# Fitting a nanobody to a 4Fe-4S binding protein

The surface covered by this nanobody centred on a helix near the N-terminus of its target, a 4Fe-4S binding protein from Eubacteriales. Hydrophobic side chains lined the helix, with charged residues around them.

Target sequence: MVKSKAPNLRRLFVTAVKKRRKAVVEESACVACGCCVKVCRPGAIEVVRGTTARVNPQRCVGCGLCARECPASVITLQEVAP

Starting nanobody: EVQLVESGGGLVQAGGSLRLSCAASGFTSDYLLMTWYRQAPGKEREWVAAILSDGNAYYADSVKGRFTISRDNSKNTVYLQMNSLKPEDTAVYYCNVLSADSHGRIGSYWGQGTQVTVSS

Folding the sequences together gives this model.
Amino acid sequence: MVKSKAPNLRRLFVTAVKKRRKAVVEESACVACGCCVKVCRPGAIEVVRGTTARVNPQRCVGCGLCARECPASVITLQEVAP
Amino acid sequence: EVQLVESGGGLVQAGGSLRLSCAASGFTSDYLLMTWYRQAPGKEREWVAAILSDGNAYYADSVKGRFTISRDNSKNTVYLQMNSLKPEDTAVYYCNVLSADSHGRIGSYWGQGTQVTVSS
Repeated sequence: MVKSKAPNLRRLFVTAVKKRRKAVVEESACVACGCCVKVCRPGAIEVVRGTTARVNPQRCVGCGLCARECPASVITLQEVAP
Repeated sequence: EVQLVESGGGLVQAGGSLRLSCAASGFTSDYLLMTWYRQAPGKEREWVAAILSDGNAYYADSVKGRFTISRDNSKNTVYLQMNSLKPEDTAVYYCNVLSADSHGRIGSYWGQGTQVTVSS
């Protein structure tokens, strides 16, 4: 029987992409609403002094939830050196 | 505008070789998963081979040792070298690309397919 099962290629791809990216806030445009803090499971984002959100890159896992949730659209995922 | 163009299909005798190409354009990400699938008439589409932008390659058991996937990052093109072809390899071969945008959304894109026919 000639059958092949796809390996979990989507999962491999997503894992590899996440490792290469960190969330970055455009701080000058951020309105400190806190939506990003609510969705960040690793606790990588905080609102600093009520003025802007800021990402701890050591805790960020590159998932992109904060970028998708930000109502001001000031967060993007940017590639980091390995 | 994202485009995927497959080429290199044709008619070949059993035991012969073909090289498929998939040229990708319009992607904003440097990191892609490029995959070959195939579909024979009356059958489900099946996975054949995949390659990540870092060069890691994966193969279905039915093609291991006969097919080689490779990529040319300078041309944003993936190749499938098909050796020792069998009539069972007859199918339309499709290129698929997964990419991620700046918000972490995953996109899946398909080419139009190229026919490979292996006669005995």

All structures and binding outcomes here were predictions, with no experimental measurement behind them. Numbering runs sequentially along each chain, rather than by an antibody scheme. Every replacement was made in the nanobody, on the best design so far.

## Mutant 1

Leucine 32 was changed to phenylalanine, alanine 50 to phenylalanine and isoleucine 106 to glutamate. Leu32 had grazed target Phe13, Ala50 had met target Leu9, and Ile106 had rested on target Arg10, Phe13 and Val14. Next to the starting design, this mutant was predicted to bind worse. No reliable pose emerged; a charge against the hydrophobic helix face may have been costly.

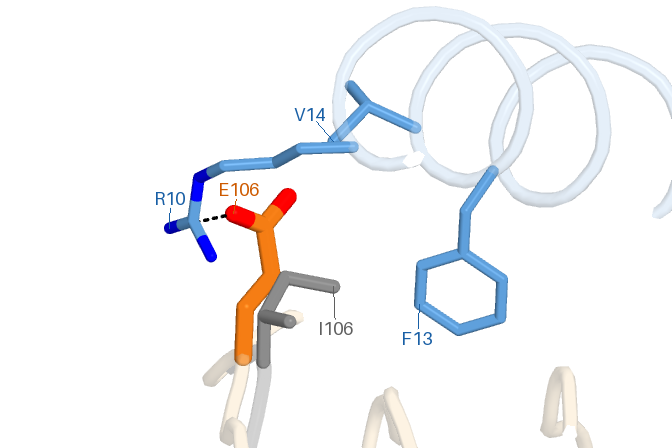
Isoleucine 106 to glutamate beside target Arg10, Phe13 and Val14, with the old side chain gray, the new one orange and the target blue. Each close-up shows one of several predicted models, with close polar atoms joined by dashes; a bond that most other predictions lack is treated as absent in the text.

## Mutant 2

Alanine 50, against target Leu9, became isoleucine, and glycine 104, skimming target Arg68 and Leu77, became glutamate. Given these replacements, the nanobody was expected to bind far worse. Its placement was uncertain, perhaps because either site lacked room.

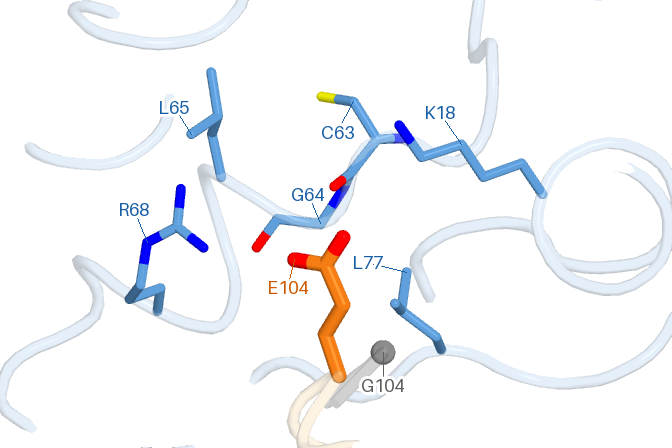
Glycine 104 to glutamate near target Arg68 and Leu77.

## Mutant 3

This mutant changed tyrosine 31 to isoleucine, serine 99 to glutamate and aspartate 101 to glutamate. Tyr31 had covered target Phe13, Ala16, Val17 and Arg20, Ser99 had brushed Phe13, and the Asp101 backbone had hydrogen-bonded to target Arg21. Modelled binding was far worse, with no dependable pose. Isoleucine probably could not span the patch as an aromatic ring did.

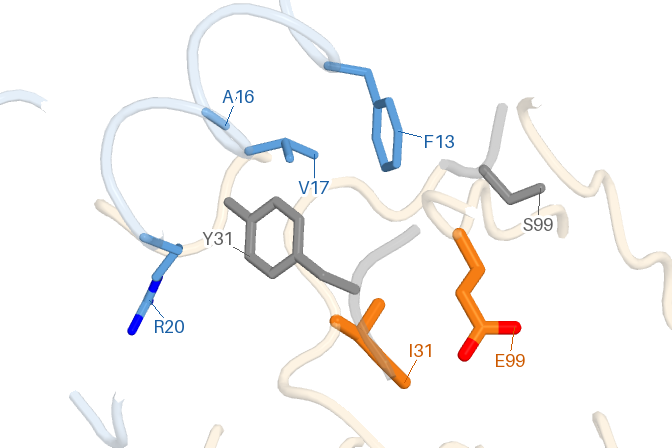
Tyrosine 31 to isoleucine and serine 99 to glutamate near target Phe13, Val17 and Arg20.

## Mutant 4

Serine 102 was changed to histidine and histidine 103 to leucine. Ser102 had touched target Thr76 and paired backbones with target Leu77; His103 had contacted target Ala67 and Arg68. Predicted engagement was enhanced, and both replacements were carried forward. His102 kept serine's contacts, while Leu103 retained Ala67 and a backbone hydrogen bond to Arg68 but no longer packed against that arginine. These contacts did not explain the gain.

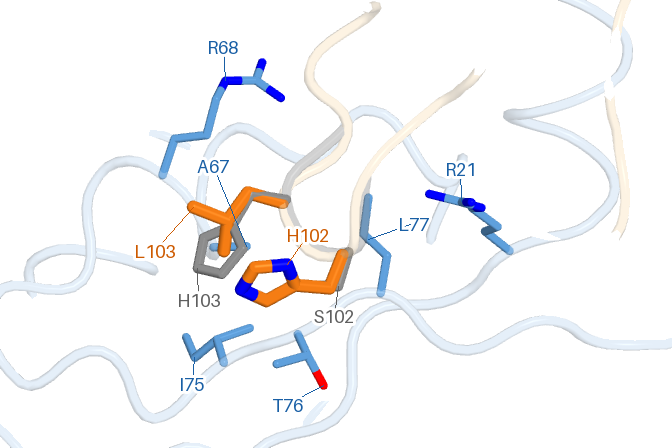
Serine 102 to histidine and histidine 103 to leucine near target Ala67, Arg68, Thr76 and Leu77.

## Mutant 5

Serine 99, at the edge of target Phe13, became threonine, and alanine 100, whose backbone bonded to target Arg21, became tyrosine. In the calculation, the pair appeared to compromise binding. The pose shifted: Tyr100 lay against target Phe13, Val17 and Cys63, and nanobody Asp30 formed a salt bridge with Arg21. However, the nanobody lost hydrogen bonds from position 100 to Arg21 and from Ser29 to target Glu79, which may have outweighed the new packing.

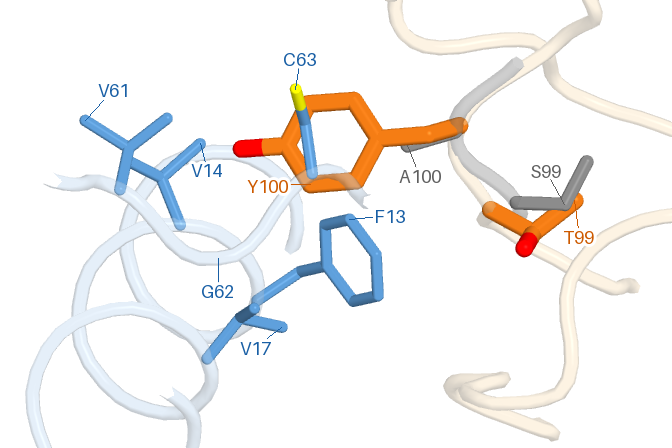
Serine 99 to threonine and alanine 100 to tyrosine near target Phe13, Val17 and Cys63, with the old binder laid onto the new pose.

## Mutant 6

Aspartate 30 was changed to lysine, alanine 100 to tyrosine and leucine 103 to histidine. Asp30 had sat near the like-charged target Glu79, while the backbones of Ala100 and Leu103 had bonded to target Arg21 and Arg68, respectively. Predicted affinity fell sharply. Although lysine should complement Glu79, no credible pose emerged to explain the result.

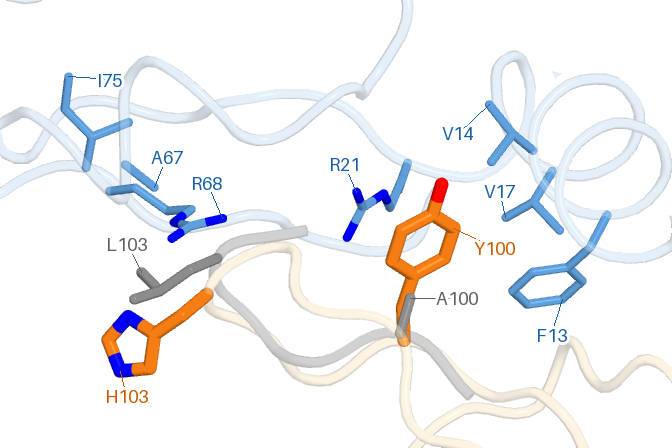
Alanine 100 to tyrosine and leucine 103 to histidine near target Phe13, Arg21 and Arg68.

## Mutant 7

Here serine 29 became aspartate, serine 99 threonine and isoleucine 106 valine. Ser29 had hydrogen-bonded to target Glu79, Ser99 had grazed target Phe13, and Ile106 had leaned on the target helix. Next to the best design so far, the mutant was predicted to bind far worse. Its pose was unresolved; Asp29 may have repelled Glu79 while valine offered less packing.

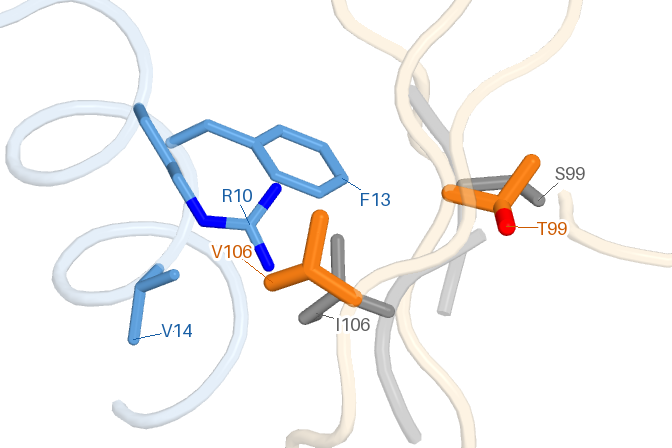
Isoleucine 106 to valine and serine 99 to threonine near target Arg10, Phe13 and Val14, laid onto the earlier design's pose.

## Mutant 8

Leucine 103, beside target Ala67, was changed to histidine, and isoleucine 106, on target Arg10, Phe13 and Val14, to valine. With this pair, the nanobody was expected to bind far worse. It found no convincing pose, possibly because two hydrophobic contacts weakened together.

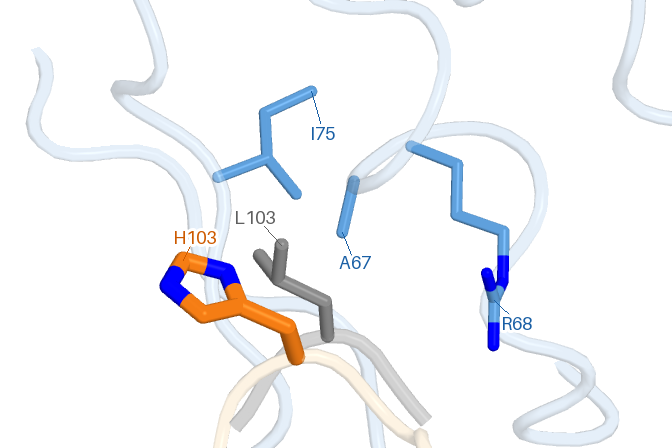
Leucine 103 to histidine near target Ala67, Arg68 and Ile75.

## Mutant 9

Tyrosine 58, against target Leu9 and Leu12, became phenylalanine, and glycine 104, lightly contacting target Arg21, Arg68 and Leu77, became tyrosine. Under these replacements, computed binding was far worse, without a trustworthy pose. A ring at 104 may have crowded the CDR3 loop, although the lost hydroxyl at 58 could also have mattered.

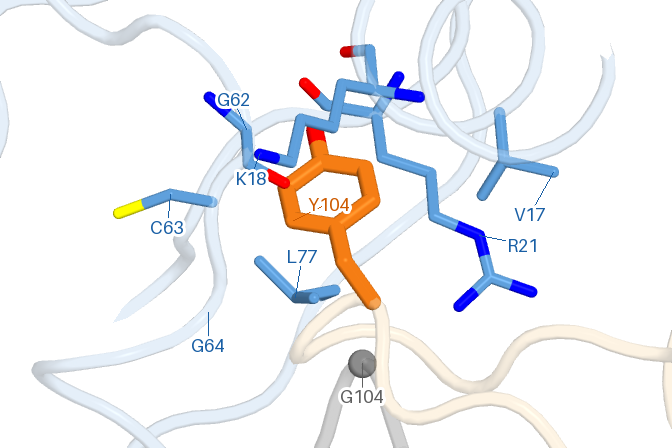
Glycine 104 to tyrosine near target Arg21, Cys63 and Leu77, laid onto the earlier design's pose.

## Mutant 10

Serine 29, bonded to target Glu79, was changed to threonine, and isoleucine 106, on the target helix, to lysine. Engagement was predicted to be severely impaired, and the pose was uncertain. Lysine plausibly suited neither the hydrophobic target Phe13 and Val14 nor the positive target Arg10.

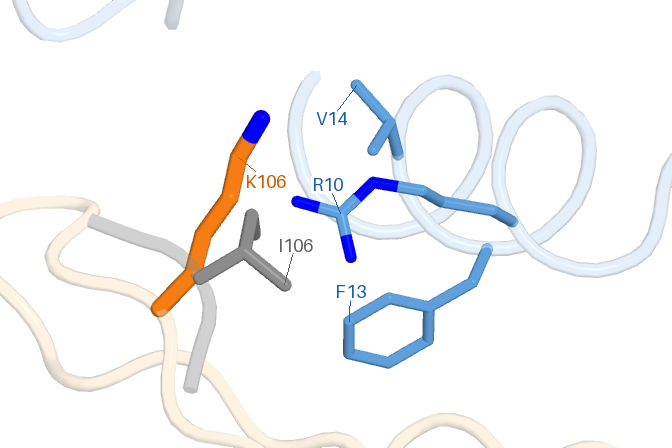
Isoleucine 106 to lysine near target Arg10, Phe13 and Val14, laid onto the earlier design's pose.

## Mutant 11

Leucine 32 became lysine, leucine 98 methionine and glycine 104 aspartate. Leu98 had packed against target Arg10 and Phe13, whereas the other two had only skimmed the target. The calculation suggested much weaker binding. In a shifted pose, Met98 also reached target Leu9, but Asp104 found no stable partner. Losing the hydrogen bonds from nanobody Ser29 and Ala100 to target Glu79 and Arg21 probably contributed.

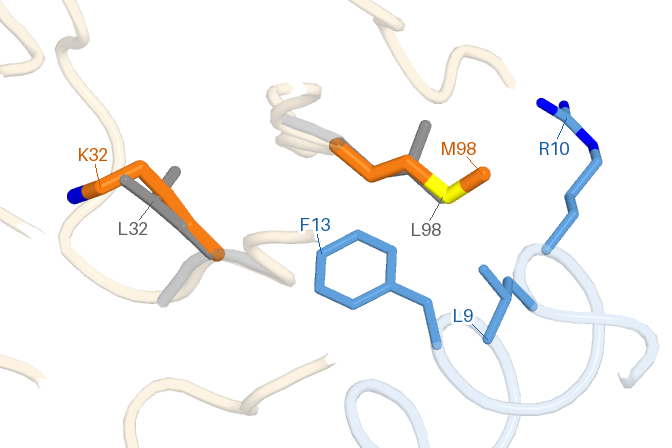
Leucine 98 to methionine and leucine 32 to lysine near target Leu9, Arg10 and Phe13, with the old binder laid onto the new pose.

## Mutant 12

Aspartate 30, near target Glu79, was changed to lysine, leucine 33 to glycine and leucine 98 to phenylalanine. Both leucines had pressed on target Phe13, with Leu33 also meeting target Leu9. Predicted affinity dropped steeply, and no reliable pose remained. Glycine likely left a hollow in the hydrophobic interface.

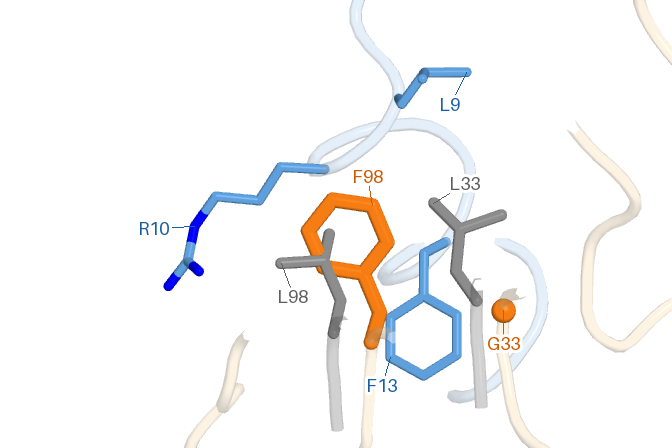
Leucine 33 to glycine and leucine 98 to phenylalanine near target Leu9, Arg10 and Phe13.

## Mutant 13

This mutant changed aspartate 30 to tyrosine, aspartate 101 to glutamine and isoleucine 106 to leucine. The old residues had faced target Glu79, Arg21 and the helix, respectively. It was predicted to bind far worse than the best design so far. With no dependable pose, the cause stayed unclear, though removing two negative charges may have hurt against this arginine-rich surface.

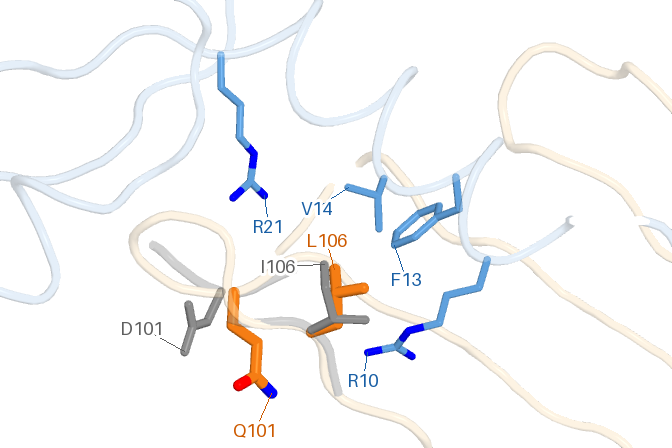
Isoleucine 106 to leucine and aspartate 101 to glutamine near target Arg10, Phe13 and Arg21, laid onto the earlier design's pose.

## Mutant 14

Serine 29 became aspartate, serine 99 threonine and alanine 100 tyrosine. Ser29 had bonded to target Glu79, Ser99 had brushed target Phe13, and the Ala100 backbone had bonded to target Arg21. Given these replacements, the nanobody was expected to bind better, and all were kept.

The pose shifted, setting Tyr100 against target Phe13, Val17 and Cys63, while nanobody Asp29 and Asp30 both formed salt bridges with Arg21. Only Asp29 distinguished this design from mutant 5, so its salt bridge probably made the new pose worthwhile. Without Tyr100, in mutant 7, Asp29 had brought no evident gain.

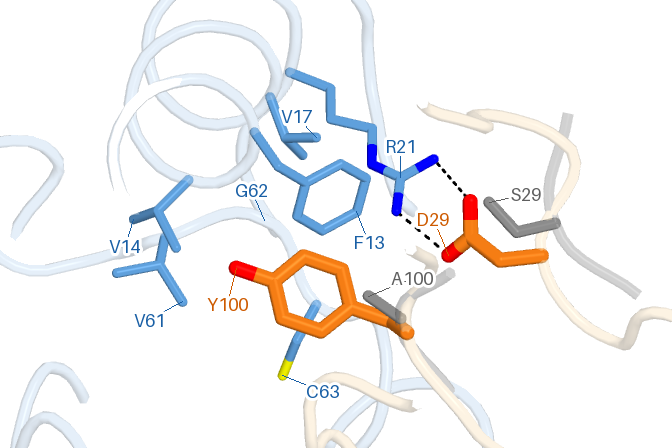
Serine 29 to aspartate and alanine 100 to tyrosine near target Phe13, Val17, Arg21 and Cys63, with the old binder laid onto the new pose.

## Mutant 15

Aspartate 29 was changed to serine, aspartate 30 to glutamate and leucine 33 to methionine. Both aspartates had paired with target Arg21, and Leu33 with target Leu9 and Phe13. Modelled binding was far worse, with an unresolved pose. This was consistent with Asp29 supporting Tyr100, though the other replacements may have contributed.

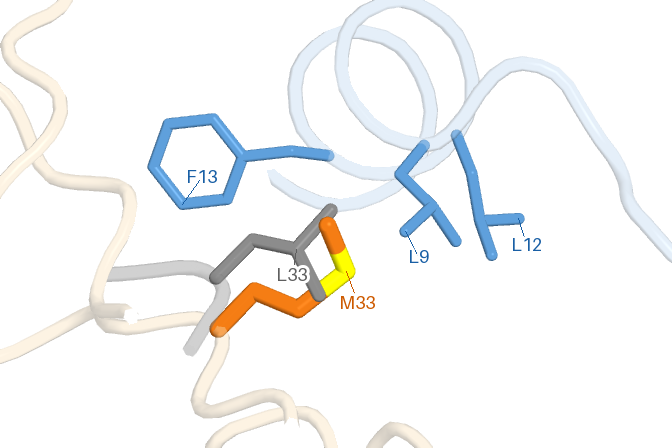
Leucine 33 to methionine near target Leu9, Leu12 and Phe13.

## Mutant 16

Aspartate 30 became lysine, leucine 103 histidine and isoleucine 106 valine. Asp30 had bridged to target Arg21, Leu103 had grazed target Leu65 and Arg68, and Ile106 had covered target Arg10, Phe13 and Val14. Predicted engagement was enhanced, and all three were carried forward.

Lys30 formed a salt bridge with target Glu79, which nanobody Tyr31 now also hydrogen-bonded. The backbones of His103 and Val106 bonded to target Arg41 and Arg10, respectively. Each replacement had appeared in poorer mutants, so the benefit probably depended on their combination or on the shifted pose, where Asp29 already served Arg21.

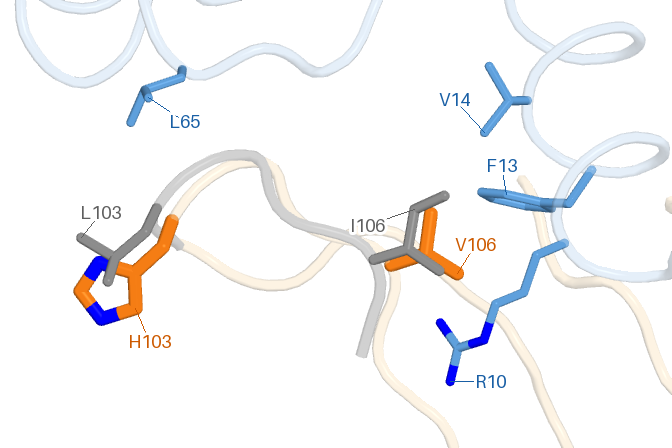
Isoleucine 106 to valine and leucine 103 to histidine near target Arg10, Phe13, Val14 and Leu65.

## Mutant 17

Tyrosine 31 was changed to lysine and histidine 102 to methionine. Tyr31 had contacted target Phe13, Val17, Arg20, Arg21 and Glu79, and the His102 backbone had bonded to target Arg68. In the model, the pair appeared to compromise binding severely, leaving no credible pose. Lysine likely sacrificed the ring's packing and placed positive charge beside arginines.

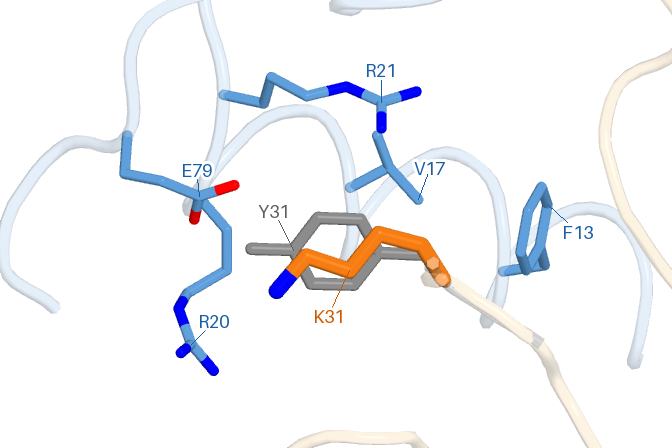
Tyrosine 31 to lysine near target Phe13, Arg20, Arg21 and Glu79, laid onto the earlier design's pose.

## Mutant 18

Leucine 33 became proline, threonine 99 serine and valine 106 isoleucine. All had touched target Phe13, Thr99 only lightly; Leu33 had also met target Leu9, and Val106 target Arg10. Predicted affinity fell far below that of the best design so far. Pro33 lost Leu9, Ile106 lacked the backbone bond to Arg10, and nanobody Tyr31 left Phe13 and target Arg21, suggesting a looser grip on the helix.

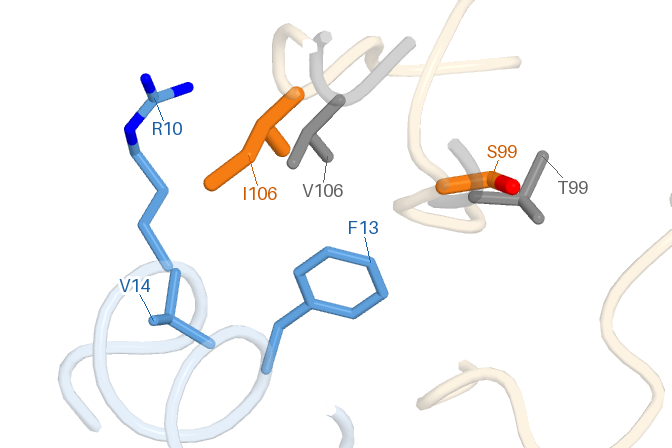
Valine 106 to isoleucine and threonine 99 to serine near target Arg10, Phe13 and Val14.

## Mutant 19

Leucine 33, on target Leu9 and Phe13, was changed to isoleucine, and serine 108, skimming target Arg10, to alanine. Next to the best design so far, this mutant was predicted to bind far worse. Ile33 traded Leu9 for target Leu12, Ala108 made no lasting contact, and nanobody Leu52 lost target Ala16. Isoleucine's branching near the backbone may have spoiled the fit.

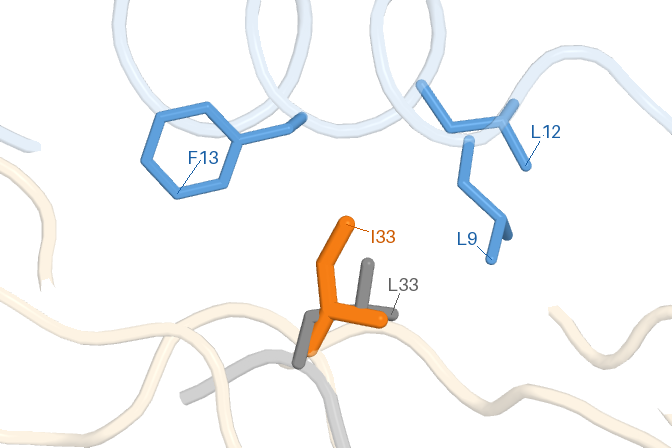
Leucine 33 to isoleucine near target Leu9, Leu12 and Phe13, with the old binder laid onto the new pose.

## What the target wants from a binder

The best design overall was mutant 16, predicted to bind far better than the start, with a confidently modelled interface. It carried Asp29, Lys30, Thr99, Tyr100, His102 and Val106, with position 103 restored to histidine.

Final nanobody: EVQLVESGGGLVQAGGSLRLSCAASGFTDKYLLMTWYRQAPGKEREWVAAILSDGNAYYADSVKGRFTISRDNSKNTVYLQMNSLKPEDTAVYYCNVLTYDHHGRVGSYWGQGTQVTVSS

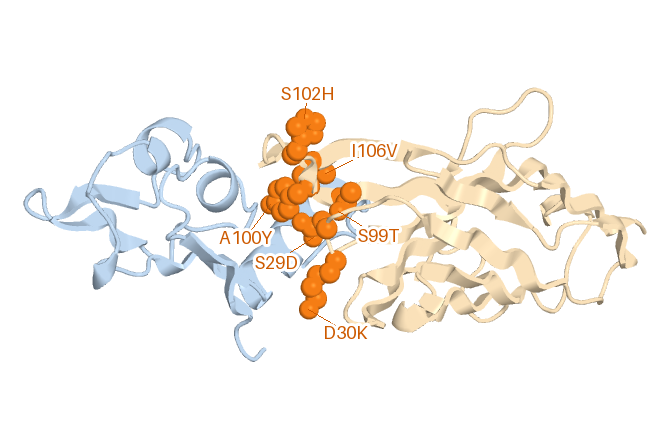
The final complex, with the target pale blue, the nanobody pale orange and side chains differing from the start as orange spheres.

The predictions favored hydrophobic cover for the target helix. Nanobody Tyr31 and Tyr100 lay against target Phe13 and Val17, while Leu33, Leu98 and Val106 covered the stretch around target Leu9, Arg10 and Phe13. Nanobody Leu52 and Tyr58 added contacts with target Ala16 and Leu12.

At the rim, the predictions favored matched charges: aspartate at 29 for target Arg21, in company with Tyr100, and lysine at 30 for target Glu79. Nanobody residues 102 to 104 held target Arg68 and Arg41 through their backbone, so loop shape probably mattered there.

The models argued against losing Tyr31 or Leu33, enlarging Ala50 or Gly104, and placing a charge at 106, although each was tested only alongside other replacements. Above all, they favored side chains chosen together, since replacements that accompanied a loss on one background contributed to the best design on another.